# Minibinder edits against an Actinomadura membrane protein

The target was the TIGR04222 domain-containing membrane protein from Actinomadura, possibly a single domain of it.

Target sequence: MSDEPGSDELGVYEIAYLCGGPTRVAQTALLALHGHRRIRILHGAHRVEAAEREPGDDVLQAVVLAEIPHGGRPLNQLVAAVAASPPMDGLAGTLQEAGLLSRPLLGSPRPTRRGRALRRRLRAEPGGELARFAALGTPGIAEARLREMFEAPEPRPERPPRGWAGRGRGDANPAPDRAGGGGLRFGGRPD

Starting binder: MNIEYFLEFFYKKSKDPKIKKEIYKYLKYLRKRRLKEIKNSEEYEEIKKEFDETLEKVKKEIEK

Co-folded model of the target and the binder:
């Protein structure tokens, strides 16, 4: 039961692309770097900083590290920048040559029938921890705090943060209940 | 942008010609994006020169 024929031939980024597109690939590279302590994810600030100056292990990791300036970068901006980078074209091409992605004249490649079947198998029997995320997305992240970072939109001020407005309202004020970052937002949260 | 880090990756880790070519494509993409961001800044010509010199070095290494 340890072998999955199609999945054994796909690398983790190819699994990520097939199952979640360029955004999933970018997140997969971030998680690989995080697992090796090459980046720090600052949960309160929703930012990423590079922890080491050594090159990453592959082109995607190298692109991630190159996209982090001195002082770090907001997580969703970093993911978007990596997802828009040229290595995504190579991943799409590899999957297209394998018959797993379409070759549209307009728009983005989409999984073929064979691609959807393989995606279903990969999600049903995910591999190790990184491959699990590649196939399942955020549900494949065991650590709840890390999972919440990738699920959360980039926060916008609703009311002044506790530090901005002071601490005079220490009652059981609920956490902000807004969406943002990664997704489209119209209207935002006023205050 | 940490271009020096990406050059270090190119020289230390990239032995595969296909990977070298991908690195070159990414550097060209960075140049285009960065120059667009700063097209009205006083630093434009200096940064363009730095990118062009870097790209020439990388291209020569690929063509060896």
């Amino acid at each position: 039961m340890s072998d999955e024929p199609g999945s054994d031939e796909l690398g983790v980024y190819e699994i990520a692309y097939l199952c979640g597109g360029p955004t999933r690939v970018a997140q997969t590279a971030l998680l690989a770097l995080h697992g090796h302590r090459r980046i720090r994810i600052l949960h309160g600030a929703h930012r990423v900083e590079a922890a080491e100056r050594e090159p990453g292990d592959d082109v995607l990791q190298a692109v991630v590290l190159a996209e982090i300036p001195h002082g770090g970068r907001p997580l969703n901006q970093l993911v978007a920048a990596v997802a828009a980078s040229p290595p995504m074209d190579g991943l799409a091409g590899t999957l297209q040559e394998a018959g797993l992605l379409s070759r549209p004249l307009l728009g983005s490649p989409r999984p073929t029938r064979r691609g959807r079947a393989l995606r279903r198998r990969l999600r049903a029997e995910p591999g190790g921890e990184l491959a699990r995320f590649a196939a399942l997305g955020t549900p494949g992240i065991a650590e709840a705090r890390l999972r919440e970072m990738f699920e959360a939109p980039e926060p916008r001020p609703e009311r002044p943060p506790r530090g901005w407005a002071g601490r005079g309202r220490g009652d059981a004020n609920p956490a902000p209940d807004r969406a943002g970052g990664g997704g489209l937002r119209f209207g935002g949260r006023p205050d | 942008m940490n271009i020096e880090y990406f050059l270090e990756f190119f020289y230390k880790k990239s032995k595969d010609p296909k990977i070298k070519k991908e690195i070159y494509k990414y550097l060209k993409y960075l140049r285009k994006r960065r120059l667009k961001e700063i097209k009205n800044s006083e630093e434009y010509e200096e940064i363009k020169k730095e990118f062009d010199e870097t790209l020439e070095k990388v291209k020569k290494e690929i063509e060896k």

All structures, and every gain, loss or neutral effect reported here, are computed estimates rather than measurements.

Step 1. M1I+F9Y changed the binder's Met1, which grazed target Ala66, Glu67 and Pro69, and its helix 1 residue Phe9, which lay against Pro55, Asp58, Val59 and Ala62. The predicted binding outlook was negative. Ile1 made no lasting contact, Tyr9 lost Ala62, and binder Lys13 approached the like-charged target Arg38. The added hydroxyl may have suited this partly nonpolar patch poorly.

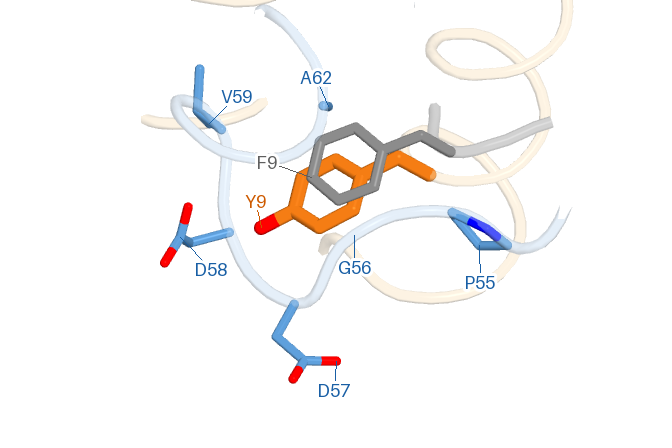
F9Y beside target Pro55, Val59 and Ala62, with the old side chain gray, the new one orange and target residues blue. Dashes in these pictures mark polar contacts in a single prediction; the text follows the consensus of the predictions, so the two can differ.

Step 2. Y5L+F6Y+E22D+R33I altered both contacting helices. Binder Tyr5 had touched target Arg53, Glu54 and Leu65, while Phe6 covered Ala62, Val63 and Ala66. Glu22 had brushed Val59 and Pro87, and Arg33 had formed a salt bridge with Glu67. The bottom line was much poorer predicted binding. No reliable complex emerged, possibly because nonpolar packing and a charge pair were disturbed together.

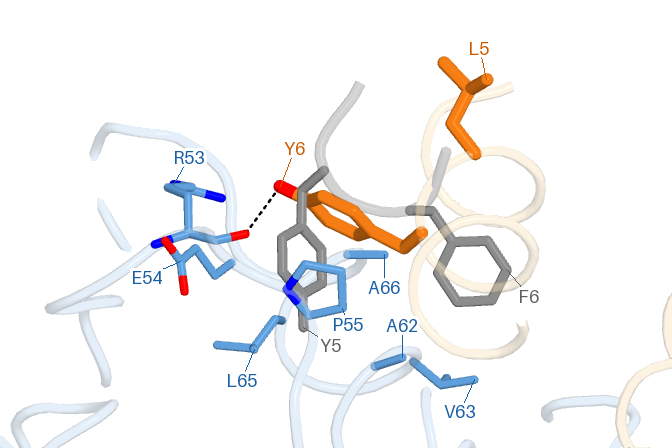
F6Y and Y5L near target Arg53, Ala62, Leu65 and Ala66.

Step 3. Y29M replaced a helix 2 ring that rested on target Ser85 and Pro86. The edit was expected to weaken binding. Met29 only skimmed Glu67, and the binder shifted: its Phe9 left target Pro55, while its Lys18 and Glu22 reached Glu97 and Pro87, respectively. A flat ring against proline probably steadied the pose better than a flexible chain.

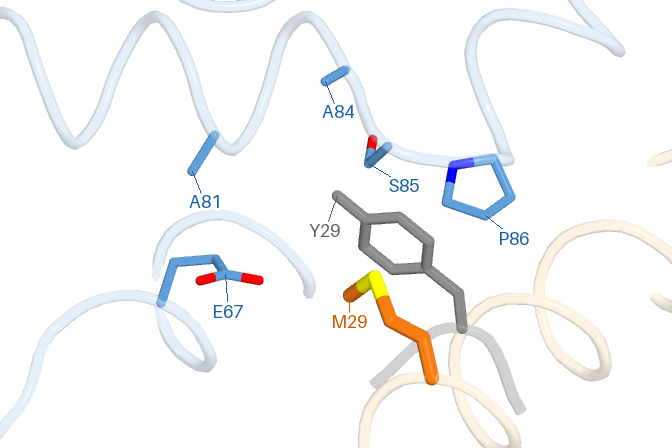
Y29M near target Glu67, Ser85 and Pro86.

Step 4. E8D+F9V shortened binder Glu8, which touched target Pro55, and Phe9, which spanned Pro55 to Ala62. Predicted affinity held about steady, and the edits were not kept. Asp8 lost contact and Val9 retained only Pro55. The pose moved and binder Tyr5 gained target Ala66, which may have compensated.

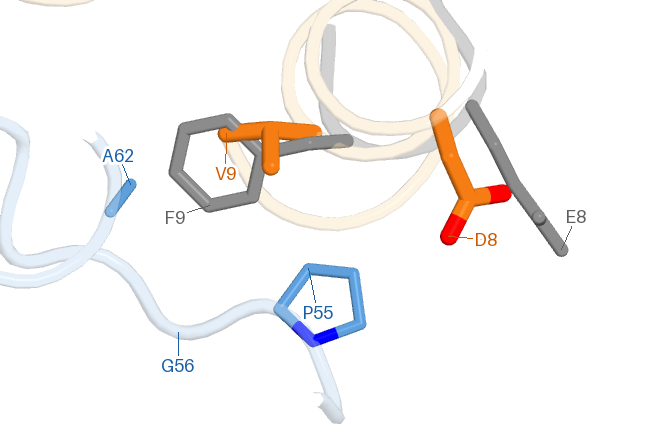
F9V and E8D near target Pro55 and Ala62, with the old binder laid onto the new pose.

Step 5. N2P+F6M+E8N+K25E changed binder Phe6, on target Ala62, Val63 and Ala66, and Glu8, on Pro55. Asn2 and Lys25 had lightly touched Ala66 and Pro86, respectively. The set was likely an improvement and became the current lead. Met6 kept both alanines, Asn8 loosened from Pro55, and the two light contacts persisted. Binder Tyr5 gained Ala66, and Lys12 gained Pro55 and a salt bridge to Glu54. Removing Glu8's charge near an acidic target loop may have helped, but no edit was isolated.

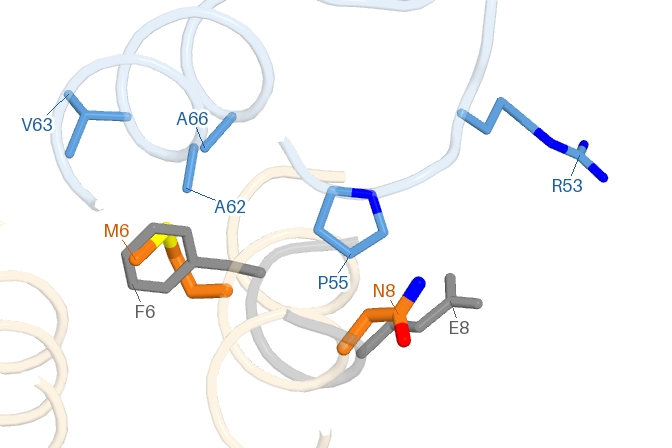
F6M and E8N near target Pro55, Ala62, Val63 and Ala66.

Step 6. Y5D+I19V+Y26F+L30A changed binder Tyr5, on target Leu65 and Ala66, Ile19, on Val59, and Leu30, marginally on Glu67. Tyr26 had contacted Val63, Ser85 and Pro86 and hydrogen-bonded to Glu67. The predicted outlook was strongly negative. The binder could not be placed reliably. Plausible causes included a charge on nonpolar surface, smaller side chains and the loss of Tyr26's hydroxyl.

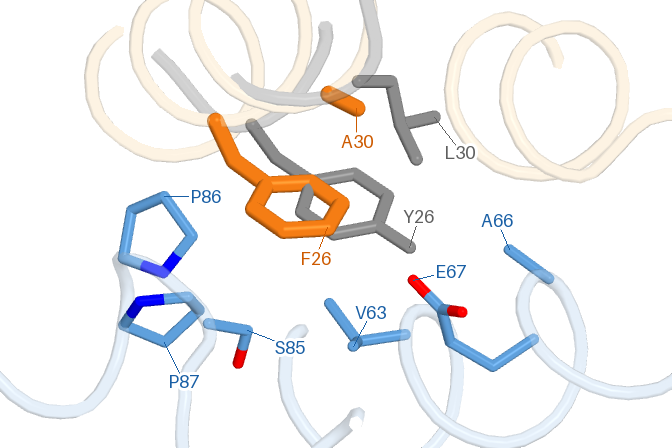
Y26F and L30A near target Val63, Glu67 and Pro86, with the variant laid onto the earlier pose.

Step 7. M1S+Y5F changed binder Met1, which had no stable target contact, and Tyr5, which lay on target Leu65 and Ala66. The bottom line was improved predicted binding, and the pair joined the current lead. Phe5 also reached Arg53, Pro55 and Ala62, Ser1 stayed free, and binder Lys12 left Pro55. Without a hydroxyl the ring may have settled more fully, although M1S could have contributed.

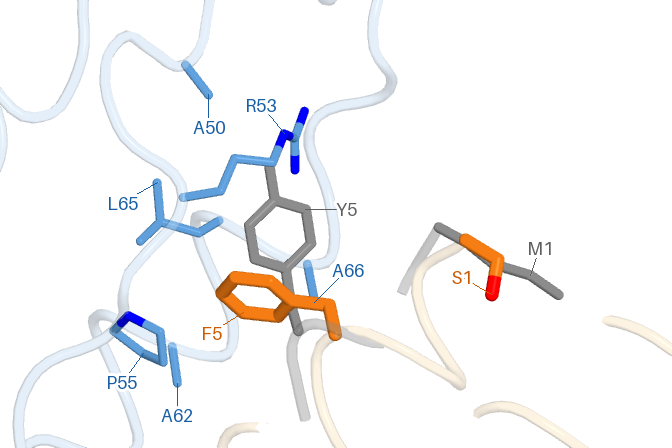
Y5F and M1S, with target Arg53, Pro55, Ala62, Leu65 and Ala66.

Step 8. F9I+K12E+E22Y+R33K altered binder Phe9, on target Pro55, Asp58, Val59 and Ala62, and Glu22, now on Val59. It also replaced Lys12 and Arg33, the salt-bridge partners of Glu54 and Glu67. The set was expected to weaken binding greatly. No dependable binding mode was found. Glu12 might have repelled target Glu54, though the other edits could share the blame.

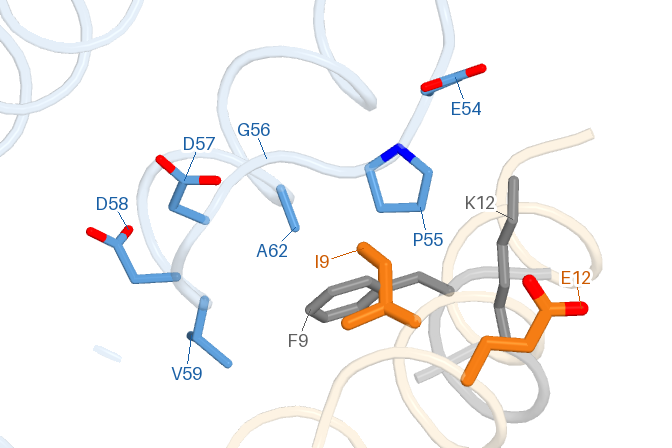
F9I and K12E near target Glu54, Pro55, Val59 and Ala62.

Step 9. V58I enlarged a residue in the binder's helix 3 that had no regular contact with the target. Computed affinity was essentially unchanged, and Val58 was retained. Ile58 also stayed clear of the target, consistent with a conservative change outside the interface.

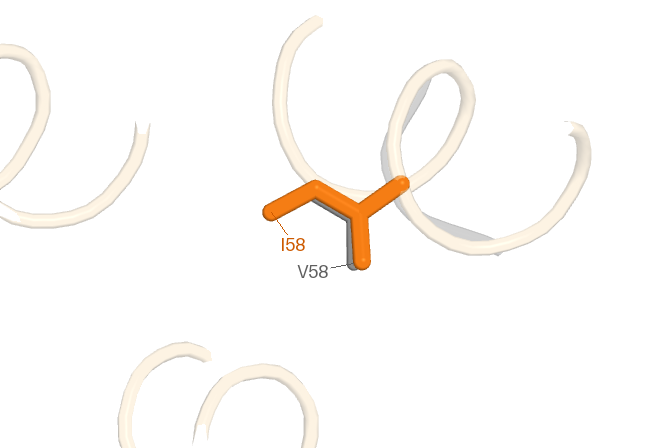
V58I, with no target residue close enough to draw.

Step 10. D16N neutralized a residue in the loop between binder helices 1 and 2 that made no lasting target contact. It was likely an improvement and was carried forward. Asn16 made none either, so contacts did not explain the gain. Weaker long-range repulsion from the target's acidic loop was one possibility.

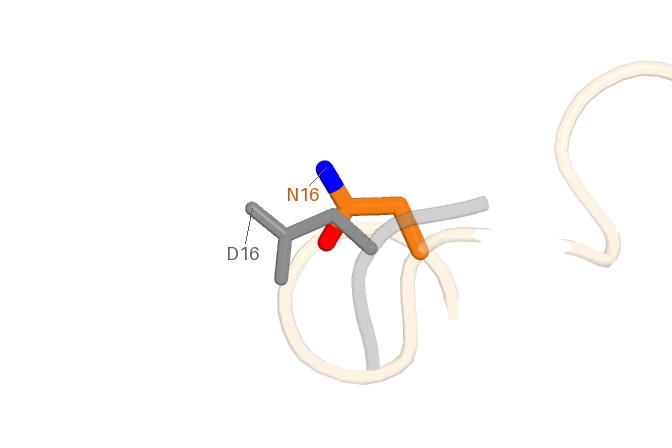
D16N, with no target residue within drawing range.

Step 11. Y11L replaced a helix 1 ring that did not consistently touch the target. The predicted outlook was negative. Leu11 likewise stayed off the target, while binder Pro2 and Tyr26 gained contact with target Ala66 and Pro86, respectively. These contacts did not account for the decline.

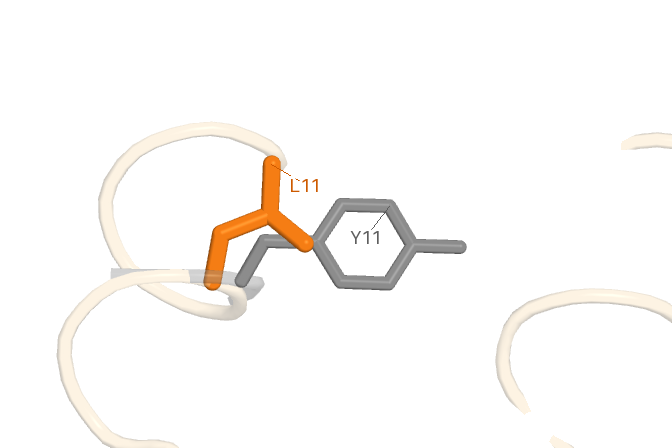
Y11L, with the old binder laid onto the new pose and no target residue near enough to draw.

Step 12. K13R+R33Y changed binder Lys13, now salt-bridged to target Asp57, and Arg33, paired with Glu67. The bottom line was far poorer predicted binding. The modelled placement became unreliable. Arg13 kept its positive charge whereas Tyr33 could not form a salt bridge, making R33Y the likelier, though unproven, cause.

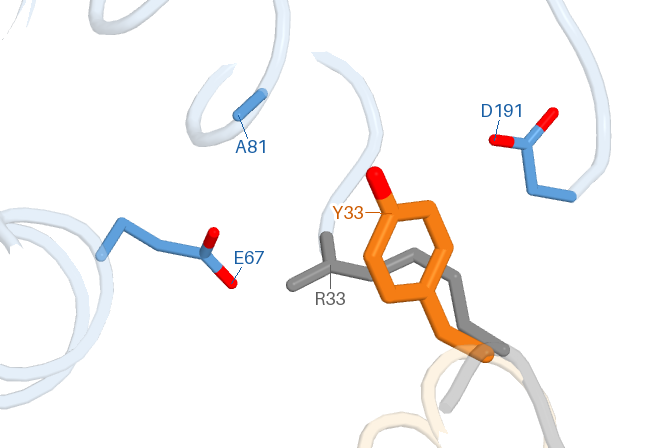
R33Y near target Glu67 and Ala81, with the variant laid onto the earlier pose.

Step 13. F9D+K12H+K13T+Y26N replaced binder Phe9, on target Pro55, Val59 and Ala62, and the lysines paired with Glu54 and Asp57. Tyr26 had covered Val63, Ala66 and Ser85 while hydrogen-bonding to Glu67. The set was expected to weaken binding sharply. No credible pose remained, probably because aromatic packing was lost and the binder became more negative beside an acidic loop.

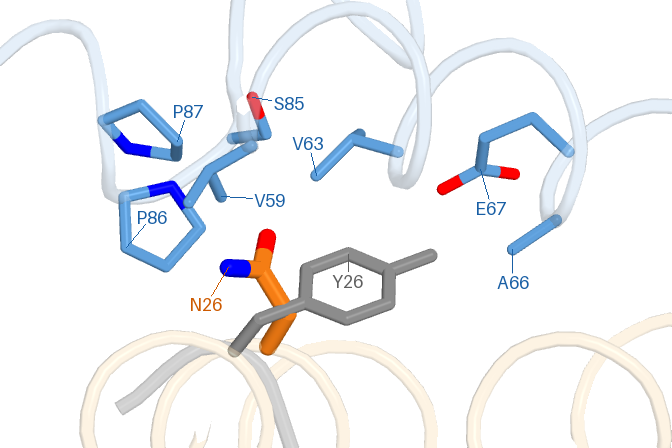
Y26N near target Val63, Ala66, Glu67 and Ser85.

Step 14. K13N removed the binder lysine that formed a salt bridge with target Asp57. Predicted affinity rose, and the edit entered the current lead. Asn13 sat against Asp57 without a charge pair. A compact amide may have fitted this loop better than a long, mobile lysine, whose exposed salt bridge perhaps added little.

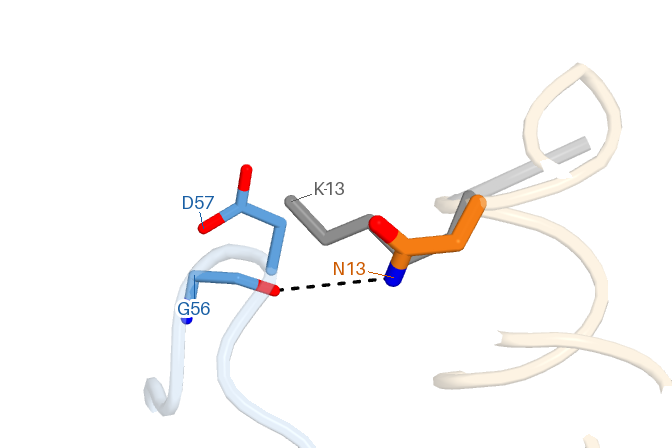
K13N beside target Gly56 and Asp57.

Step 15. P2E+N13Y changed binder Pro2, which brushed target Ala66, and Asn13, which rested on Asp57. The pair was likely a major setback. Glu2 still brushed Ala66, but Tyr13 only grazed Gly56 and Asp57. Binder Phe9 and Ile19 lost Asp57 and Lys12 lost its salt bridge, although Phe5 gained Glu54 and Tyr26 gained Pro86. The bulky ring may have pushed the target loop away, but P2E was not tested separately.

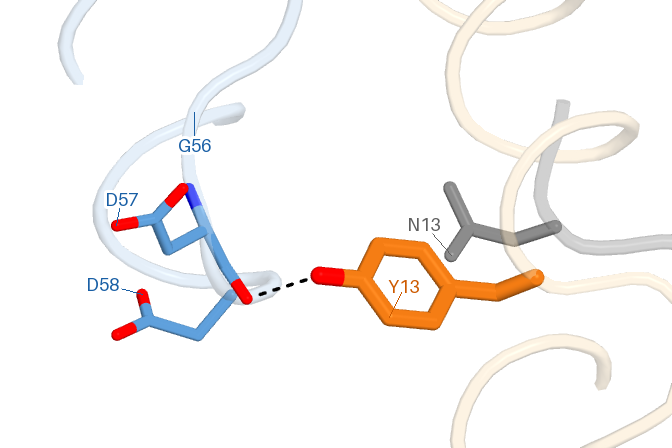
N13Y beside target Gly56, Asp57 and Asp58.

Step 16. F5E+P17N+R33K+R34Y changed binder Phe5, on target Arg53, Pro55, Ala62, Leu65 and Ala66, and Arg33, paired with Glu67. Pro17 and Arg34 had no stable contacts. The predicted outlook was strongly negative. Glu5 formed a salt bridge with Arg53 but otherwise kept only Ala66. Lys33 preserved the Glu67 pairing, Asn17 stayed free and Tyr34 skimmed target Phe186. The binder shifted, its Phe9, Asn13 and Ile19 leaving Asp57 as Tyr26 gained Pro86. The new charge pair apparently could not replace the ring's packing, though other edits may have mattered.

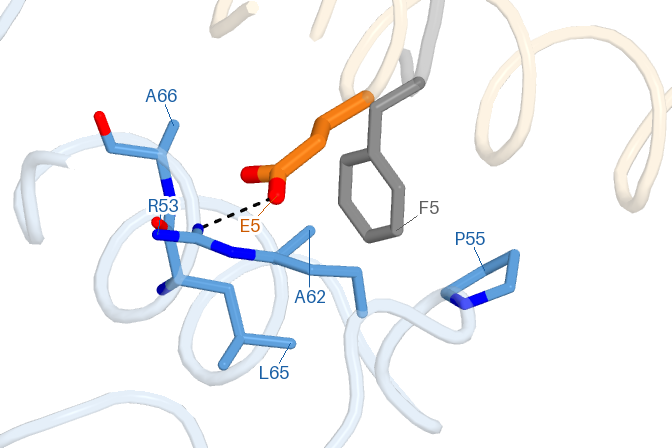
F5E near target Arg53, Pro55, Ala62, Leu65 and Ala66.

Step 17. F5H+Y26R+L30H+R33E changed binder Phe5, on the patch around target Leu65, and Tyr26, on Val63, Ala66 and Ser85. Tyr26, Arg33 and, faintly, Leu30 had all contacted Glu67. The bottom line was much poorer predicted binding. No trustworthy complex was obtained. Polar replacements probably weakened the packing, and Glu33 could have repelled target Glu67.

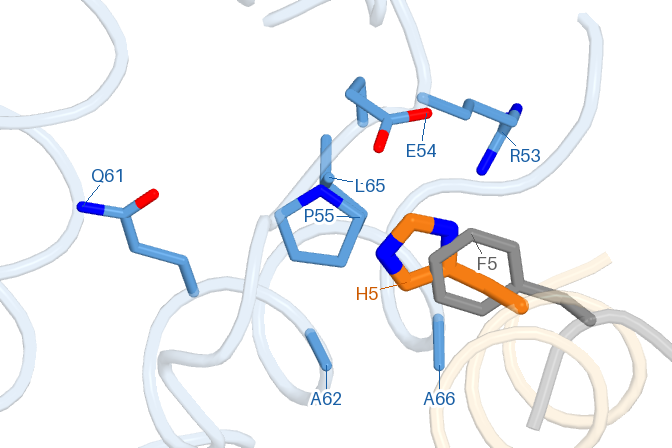
F5H near target Pro55, Ala62 and Leu65, with the variant laid onto the earlier pose.

The best design was that of step 14, carrying M1S+N2P+Y5F+F6M+E8N+K13N+D16N+K25E. It was predicted to bind far better than the starting design, with a confidently modelled interface.

Final binder: SPIEFMLNFFYKNSKNPKIKKEIYEYLKYLRKRRLKEIKNSEEYEEIKKEFDETLEKVKKEIEK

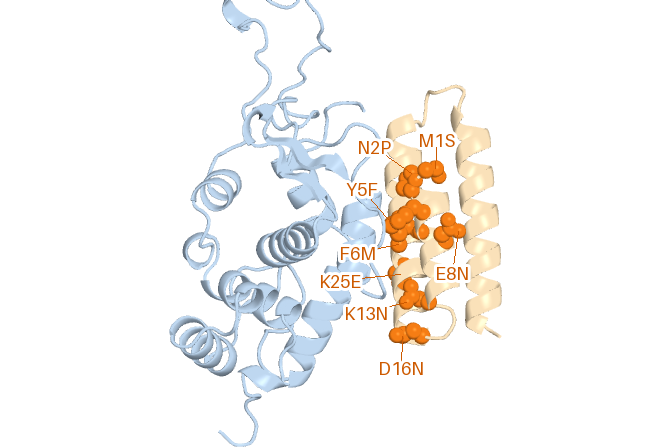
The final complex, with the target pale blue, the binder pale orange and side chains differing from the start as orange spheres.

The predictions favored nonpolar coverage of target Pro55 and the helix face from Val59 to Ala66, supplied by binder Phe5, Met6, Phe9 and Ile19. Position 9 tolerated valine in a shifted pose. On helix 2, they favored Tyr26, hydrogen-bonded to target Glu67, and Tyr29 against Ser85 and Pro86, while Glu22 remained on Val59. At the acidic edges, the favored design paired binder Lys12 with Glu54 and Arg33 with Glu67, but placed a small, neutral Asn13 against Asp57 and a neutral Asn16 in the loop.

The predictions disfavored methionine at binder position 29 and leucine at 11. Variants with acidic residues at 5, 9 or 12, tyrosine or arginine at 13, or any replacement of Tyr26 or Arg33 also fared badly, although that evidence came only from combined edits.